The target was NADH-quinone oxidoreductase subunit C from Candidatus Brocadiales, possibly a single domain of it.

Target sequence: MDTEFIATAIKSNFPQAIIDSSIFRNELTLTIKKEFIIQVARFLKEDKELHFNFLSDLCGVDRVETDGIFEVVYHLYSIDKNHRVRLKVPIPSNELSIPTVTDIWKTANWHERETYDMFGIKFTGHPDLRKILTPEDFEGYPLRKDYPIDGRQPPALYDTYRKGKE

Starting nanobody, numbered sequentially along the chain: EVQLVESGGGLVQPGGSLRLSCAASGSISGIDRKAWYRQAPGKGRELVAGIGRFGVTDYADSVKGRFTISRDNAKNTLYLQMNSLRPEDTAVYYCAFLKLDYRTRSVTNYWGQGTLVTVSS

Predicted starting complex, target first:
Amino acid sequence: MDTEFIATAIKSNFPQAIIDSSIFRNELTLTIKKEFIIQVARFLKEDKELHFNFLSDLCGVDRVETDGIFEVVYHLYSIDKNHRVRLKVPIPSNELSIPTVTDIWKTANWHERETYDMFGIKFTGHPDLRKILTPEDFEGYPLRKDYPIDGRQPPALYDTYRKGKE
Amino acid sequence: EVQLVESGGGLVQPGGSLRLSCAASGSISGIDRKAWYRQAPGKGRELVAGIGRFGVTDYADSVKGRFTISRDNAKNTLYLQMNSLRPEDTAVYYCAFLKLDYRTRSVTNYWGQGTLVTVSS
């Protein structure tokens, strides 16, 4: 019931925004065009009856081999209304950027930094988009599927990790 | 209740223009989407253009670049400007309002009675 209504509300207000919708075990997932993510996110957060006030997770997915894209996935929850929705935003592998949602959910700040660090997806408008988990000279993006399985790094990067000892 | 009355239809030559109006009365607060649909003889009803509460518009591919949906919230009126009209645009055009009740999670559709547009030389 609630999942179909949430989908209807988004389709009615942003009719070209939804690429796909699915429901699995009463969990709604909507695939949203990149150019609509801010409008949709703000609507879901600010409507008093939808009231998606909690961003429980934001992560990246590498789908380059199957679909030629990356995705950013948002897990939204309303603490007081007790409902959830998952948003997926496909991003072409040759244009790895998406608008930031830090003005909508403050916890997005470090989620977006982590996603940038792991996948190289840039969040346009983020107040301080820099690496958080890997060193600045780290080569590659460790959660991309084309990252070497053995995880090797050049010797110079390894020496940077160890700090000078002299 | 919401009542919708369309006007502005008529006979026009190919390449001509018409502007349809949909006057709304009654309890019109909380409307999530306003749209124009059309139905040609022997065919199903199809979406022509829509506009959401936040001003986002969408159009059927067959009318993109030729038709423009707009609204005047002060007059409670929805418009469809139809330019470069073609014979295949001949249809009865219907105004539709979609109201969502976010508290009860219910959906209500309101329809006008339609206005005929004939494009013929």

All structures and binding effects here were computed and should be read as predictions, not experimental findings.

The first step was G50K in the binder's CDR2. In simulations of the complex, this variant was predicted to bind far less favorably than the starting design. G50 had made no steady contact with the target, and with lysine the binder had no reliable pose. A long, charged side chain may have been hard to accommodate where glycine had none. The starting design remained the current lead.

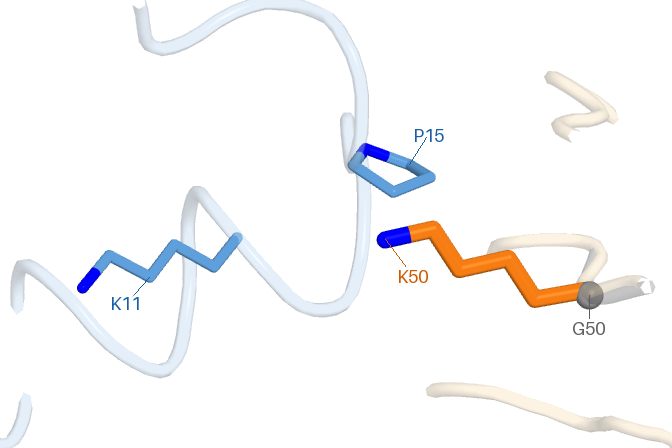
G50K laid onto the earlier pose near target K11 and P15, with the old residue in gray, the new in orange and target residues in blue. Here and below, any dashes link polar atoms that lie close in one sampled model; the description keeps to bonds found in a majority of the models.

Next came L100Y in CDR3, for which the prediction was a large loss of affinity. L100 had rested against F5, T8 and A9 on a target helix, whereas the tyrosine variant could not be placed with confidence. The larger, more rigid ring probably fitted that surface poorly. Leucine stayed.

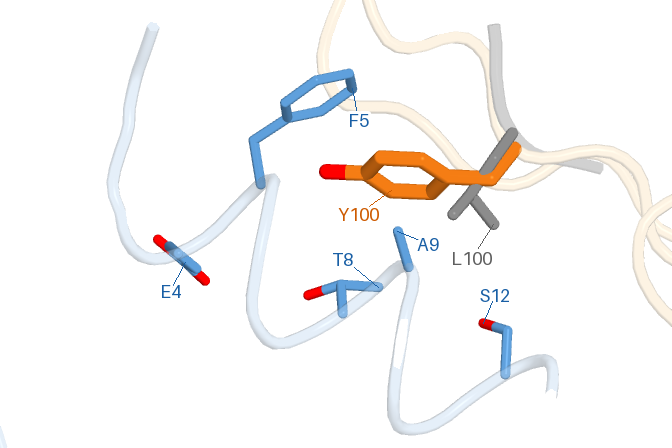
L100Y with target E4, F5, T8, A9 and S12.

L98P, also in CDR3, was modelled as strongly destabilizing for binding and was dropped. L98 had only grazed target S12, yet proline left the pose uncertain. Proline restricts the backbone and removes its amide hydrogen, so the cost may have lain in the shape of the loop.

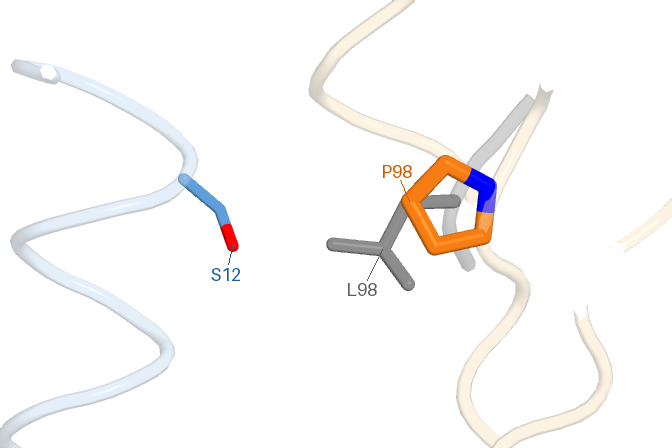
L98P laid onto the earlier pose beside target S12.

With Y102K in CDR3, the simulated complex was far less favorable than that of the current lead. Y102 had packed against target F5, A9, F43, E49 and L50 and formed a hydrogen bond to target N13. Lysine gave no dependable pose and was not kept. Although E49 offered an opposite charge, this patch was mostly nonpolar and probably suited a broad ring better.

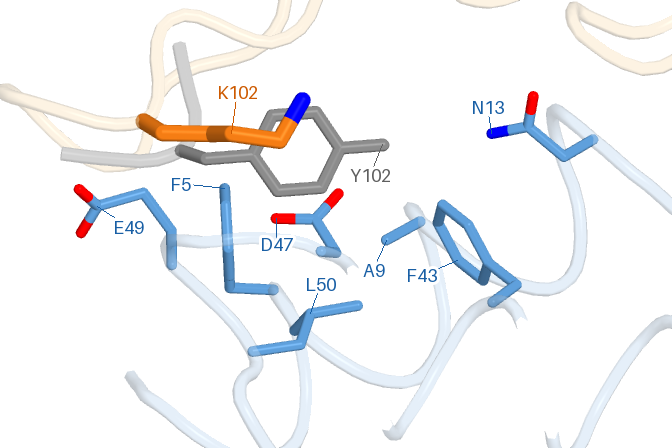
Y102K with target F5, A9, N13, F43, D47, E49 and L50.

For the neighboring CDR3 mutation R103A, predicted affinity was essentially unchanged. Arginine had only brushed target E49, and alanine packed against the same residue. The positive charge apparently added little, despite the acid nearby. The current lead stayed as it was.

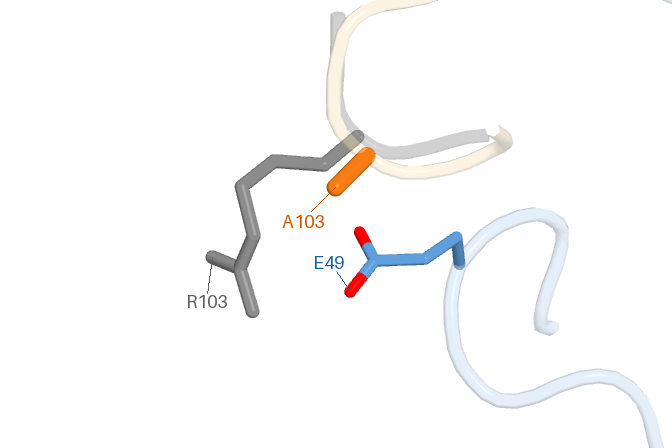
R103A beside target E49.

R53F in CDR2 was computed to be strongly destabilizing for binding and was set aside. R53 had made only marginal contact with target N13, but the phenylalanine variant had no convincing pose. So slight a contact did not explain the size of the effect.

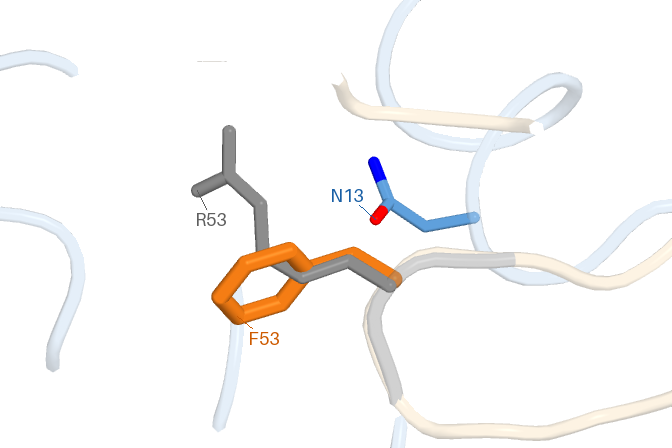
R53F laid onto the earlier pose beside target N13.

From simulations, the CDR3 variant R105G was expected to bind far less favorably than the current lead. R105 had lain against target F5, and with glycine the binder's position became uncertain. Arginine can cover an aromatic ring with its long chain and flat tip. Glycine removed that surface and may also have loosened the loop, so arginine was retained.

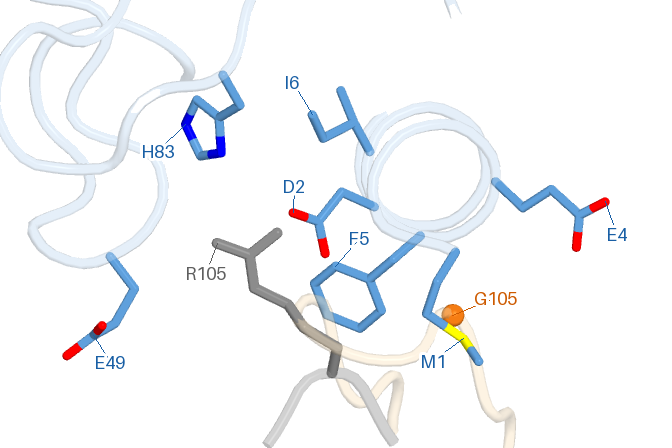
R105G with target M1, D2, E4, F5, I6, E49 and H83.

The next step, D32E in CDR1, brought a predicted gain of affinity. Aspartate had formed a hydrogen bond to target N13, and glutamate kept that bond while also packing against the residue. The backbone of binder R53 gained a hydrogen bond to N13 too. Meanwhile, binder V56 lost contact with target F36, binder L100 lost target T8, and binder Y102 lost its hydrogen bond to N13. The extra methylene may have let the binder settle around N13 in a way that outweighed those losses. The D32E variant became the current lead.

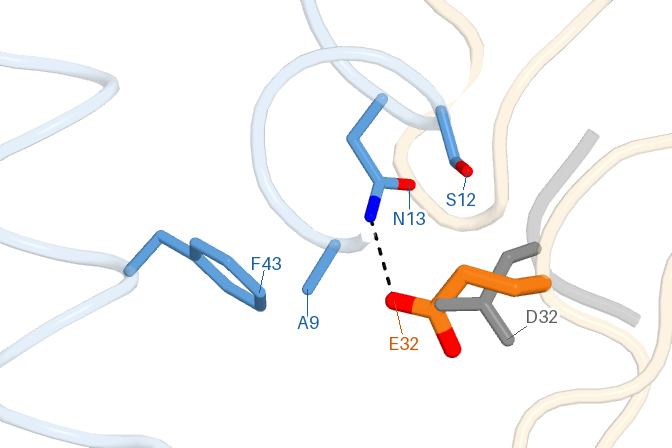
D32E with target A9, S12, N13 and F43.

G50K was then tried on this new lead, and the computed verdict was strongly destabilizing. As before, glycine made no steady target contact and lysine produced no reliable pose. The mutation was discarded in both backgrounds, consistent with a lack of room or a poor setting for a charge.

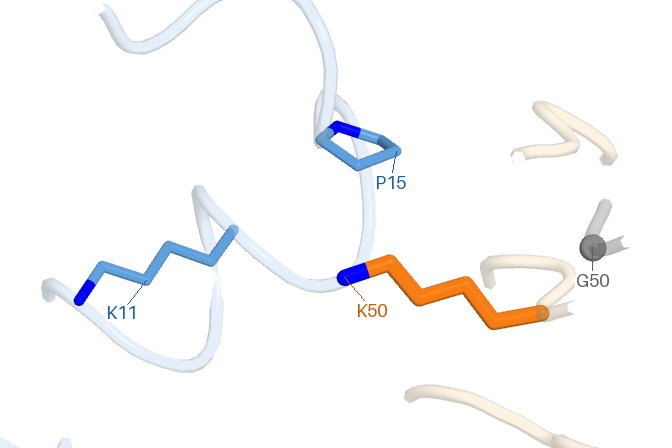
G50K with target K11 and P15.

The CDR1 variant R33A was modelled as binding far less favorably than the current lead. R33 had packed against target S12, and the alanine variant could not be positioned confidently. A methyl group probably lacked the reach and polar groups to engage this part of the helix. R33 stayed.

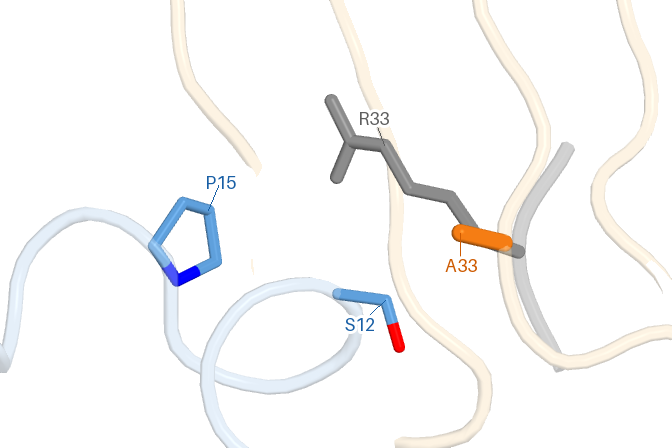
R33A with target S12 and P15.

For D58K in CDR2, the prediction was a large loss of affinity, and the mutation was dropped. D58 had sat against target P15, while lysine left no well-defined pose. Both length and charge had changed, and the contacts could not show which mattered.

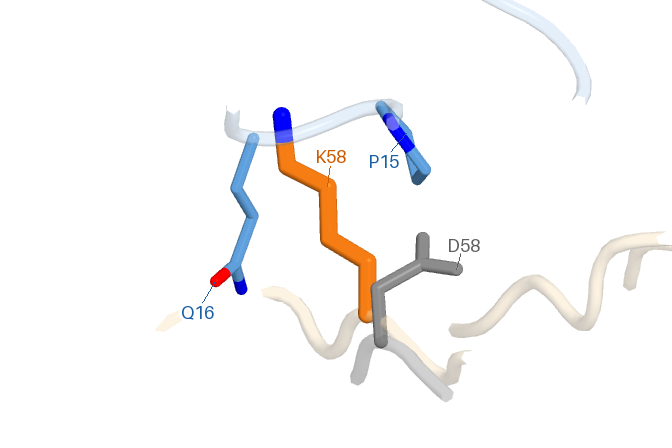
D58K with target P15 and Q16.

R53K in CDR2 was modelled as strongly destabilizing for binding. In the current lead, R53 formed a salt bridge with target D47 as well as its backbone hydrogen bond to target N13. Lysine preserved both, so the contacts did not explain the result. Arginine's flat guanidinium group may have provided a geometry that charge alone could not, and it was retained.

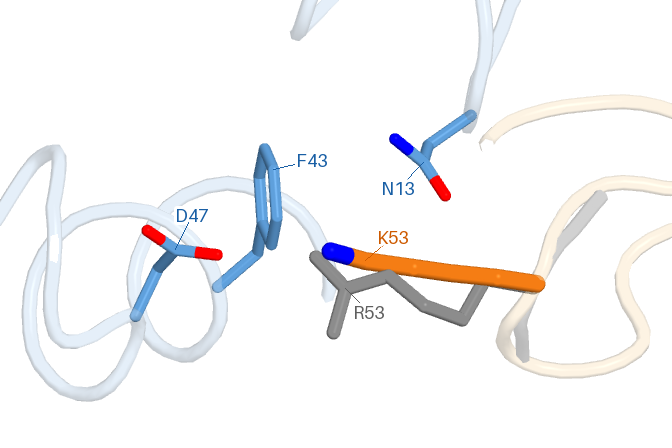
R53K with target N13, F43 and D47.

In simulations, the CDR2 variant F54V was predicted to bind more favorably than the current lead. Phenylalanine had packed against target N13, F14 and F43. Valine kept those contacts and added a hydrogen bond from its backbone to N13, although binder E32 no longer packed against that residue. The smaller side chain may have let the backbone approach while still covering the aromatic patch. The current lead now carried D32E/F54V.

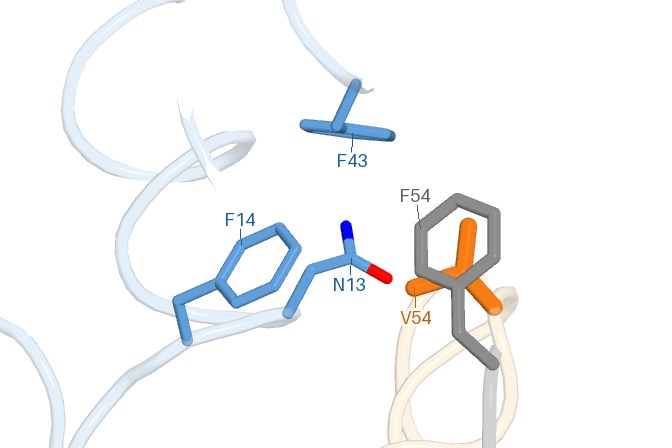
F54V with target N13, F14 and F43.

D58L in CDR2 gave a predicted loss of affinity and was not kept. Aspartate and leucine both packed against target P15 and Q16, so the contacts offered no explanation. Together with the lysine result, this suggested a preference for a short, acidic side chain.

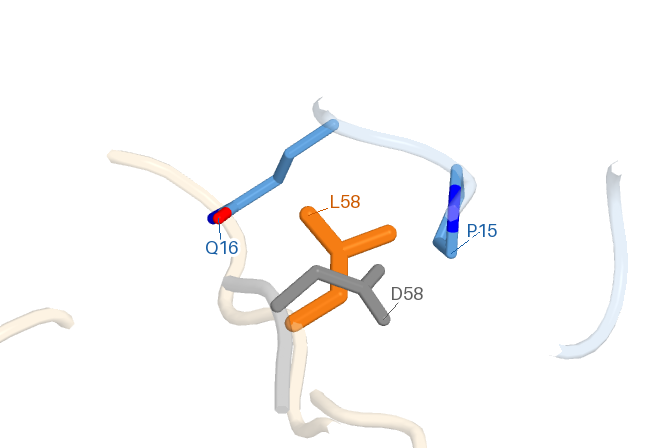
D58L with target P15 and Q16.

Y102I in CDR3 was computed to be destabilizing for binding, and tyrosine stayed. Y102 had covered target F5, A9, E49 and L50. Isoleucine kept F5 and E49 and reached target M1, but lost A9 and L50, while binder E32 gained packing against target S12. Like lysine, isoleucine probably could not span the patch as the ring did.

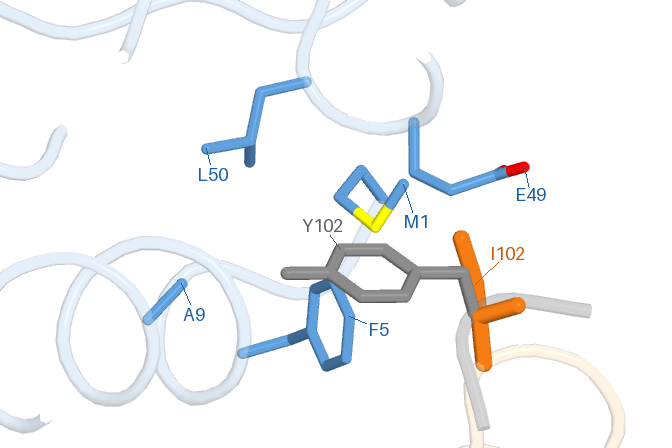
Y102I with target M1, F5, A9, E49 and L50.

The CDR2 variant R53M was predicted to bind far less favorably than the current lead and was dropped. Methionine kept the backbone hydrogen bond to target N13 but exchanged the salt bridge with target D47 for packing against target F43. Binder E32 regained packing against N13, while binder V54 lost both its hydrogen bond and its packing there. Losing the charge may have contributed, but lysine had also fared poorly, which pointed to a need for arginine itself.

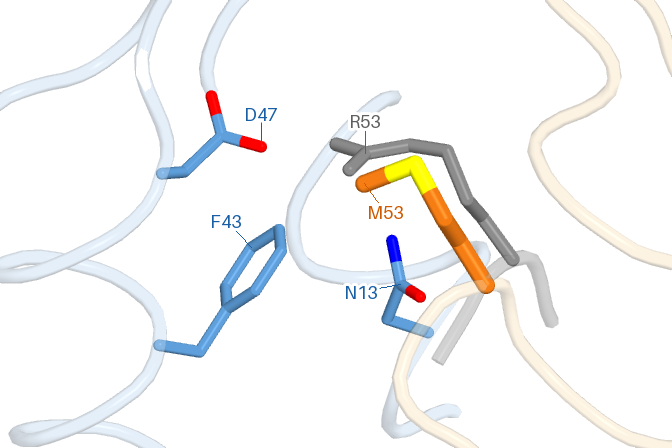
R53M with target N13, F43 and D47.

The best design overall was D32E/F54V. It was predicted to bind far better than the starting nanobody, with moderate confidence in the modelled interface.

Final sequence: EVQLVESGGGLVQPGGSLRLSCAASGSISGIERKAWYRQAPGKGRELVAGIGRVGVTDYADSVKGRFTISRDNAKNTLYLQMNSLRPEDTAVYYCAFLKLDYRTRSVTNYWGQGTLVTVSS

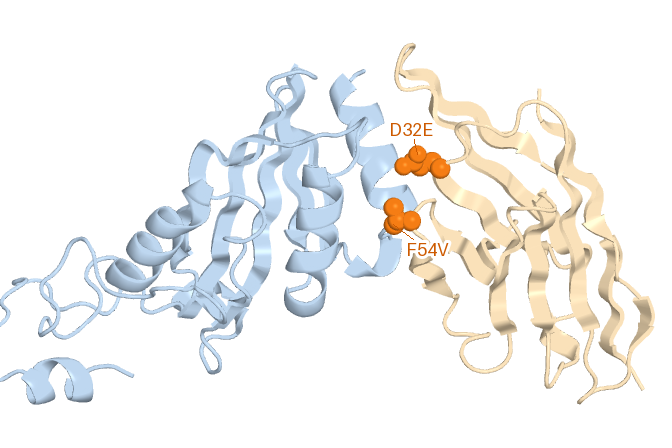
The final complex, with the target in pale blue, the binder in pale orange and the side chains changed by D32E/F54V as orange spheres.

The predictions favored a binder that surrounded target N13 with hydrogen bonds, from glutamate at binder position 32 and from the backbone at positions 53 and 54. They favored arginine at 53, paired with target D47, and arginine at 33, which packed against target S12 and formed a hydrogen bond to its backbone. A compact valine at 54 suited target F14 and F43, with binder V56 also against F14, and aspartate at 58 suited target P15 and Q16.

Around target F5, the predictions favored CDR3 as it began: leucine at 100 reaching target A9, tyrosine at 102 spanning target A9, E49 and L50, and arginine at 105 also touching target D2. Binder V107 packed against F5 too but was never varied, and position 103 tolerated alanine. The changes to avoid, on these predictions, were lysine at 50, proline at 98, tyrosine at 100, lysine or leucine at 58, lysine or isoleucine at 102, cutting back the arginines at 33 and 105, and replacing R53, even with another positive residue.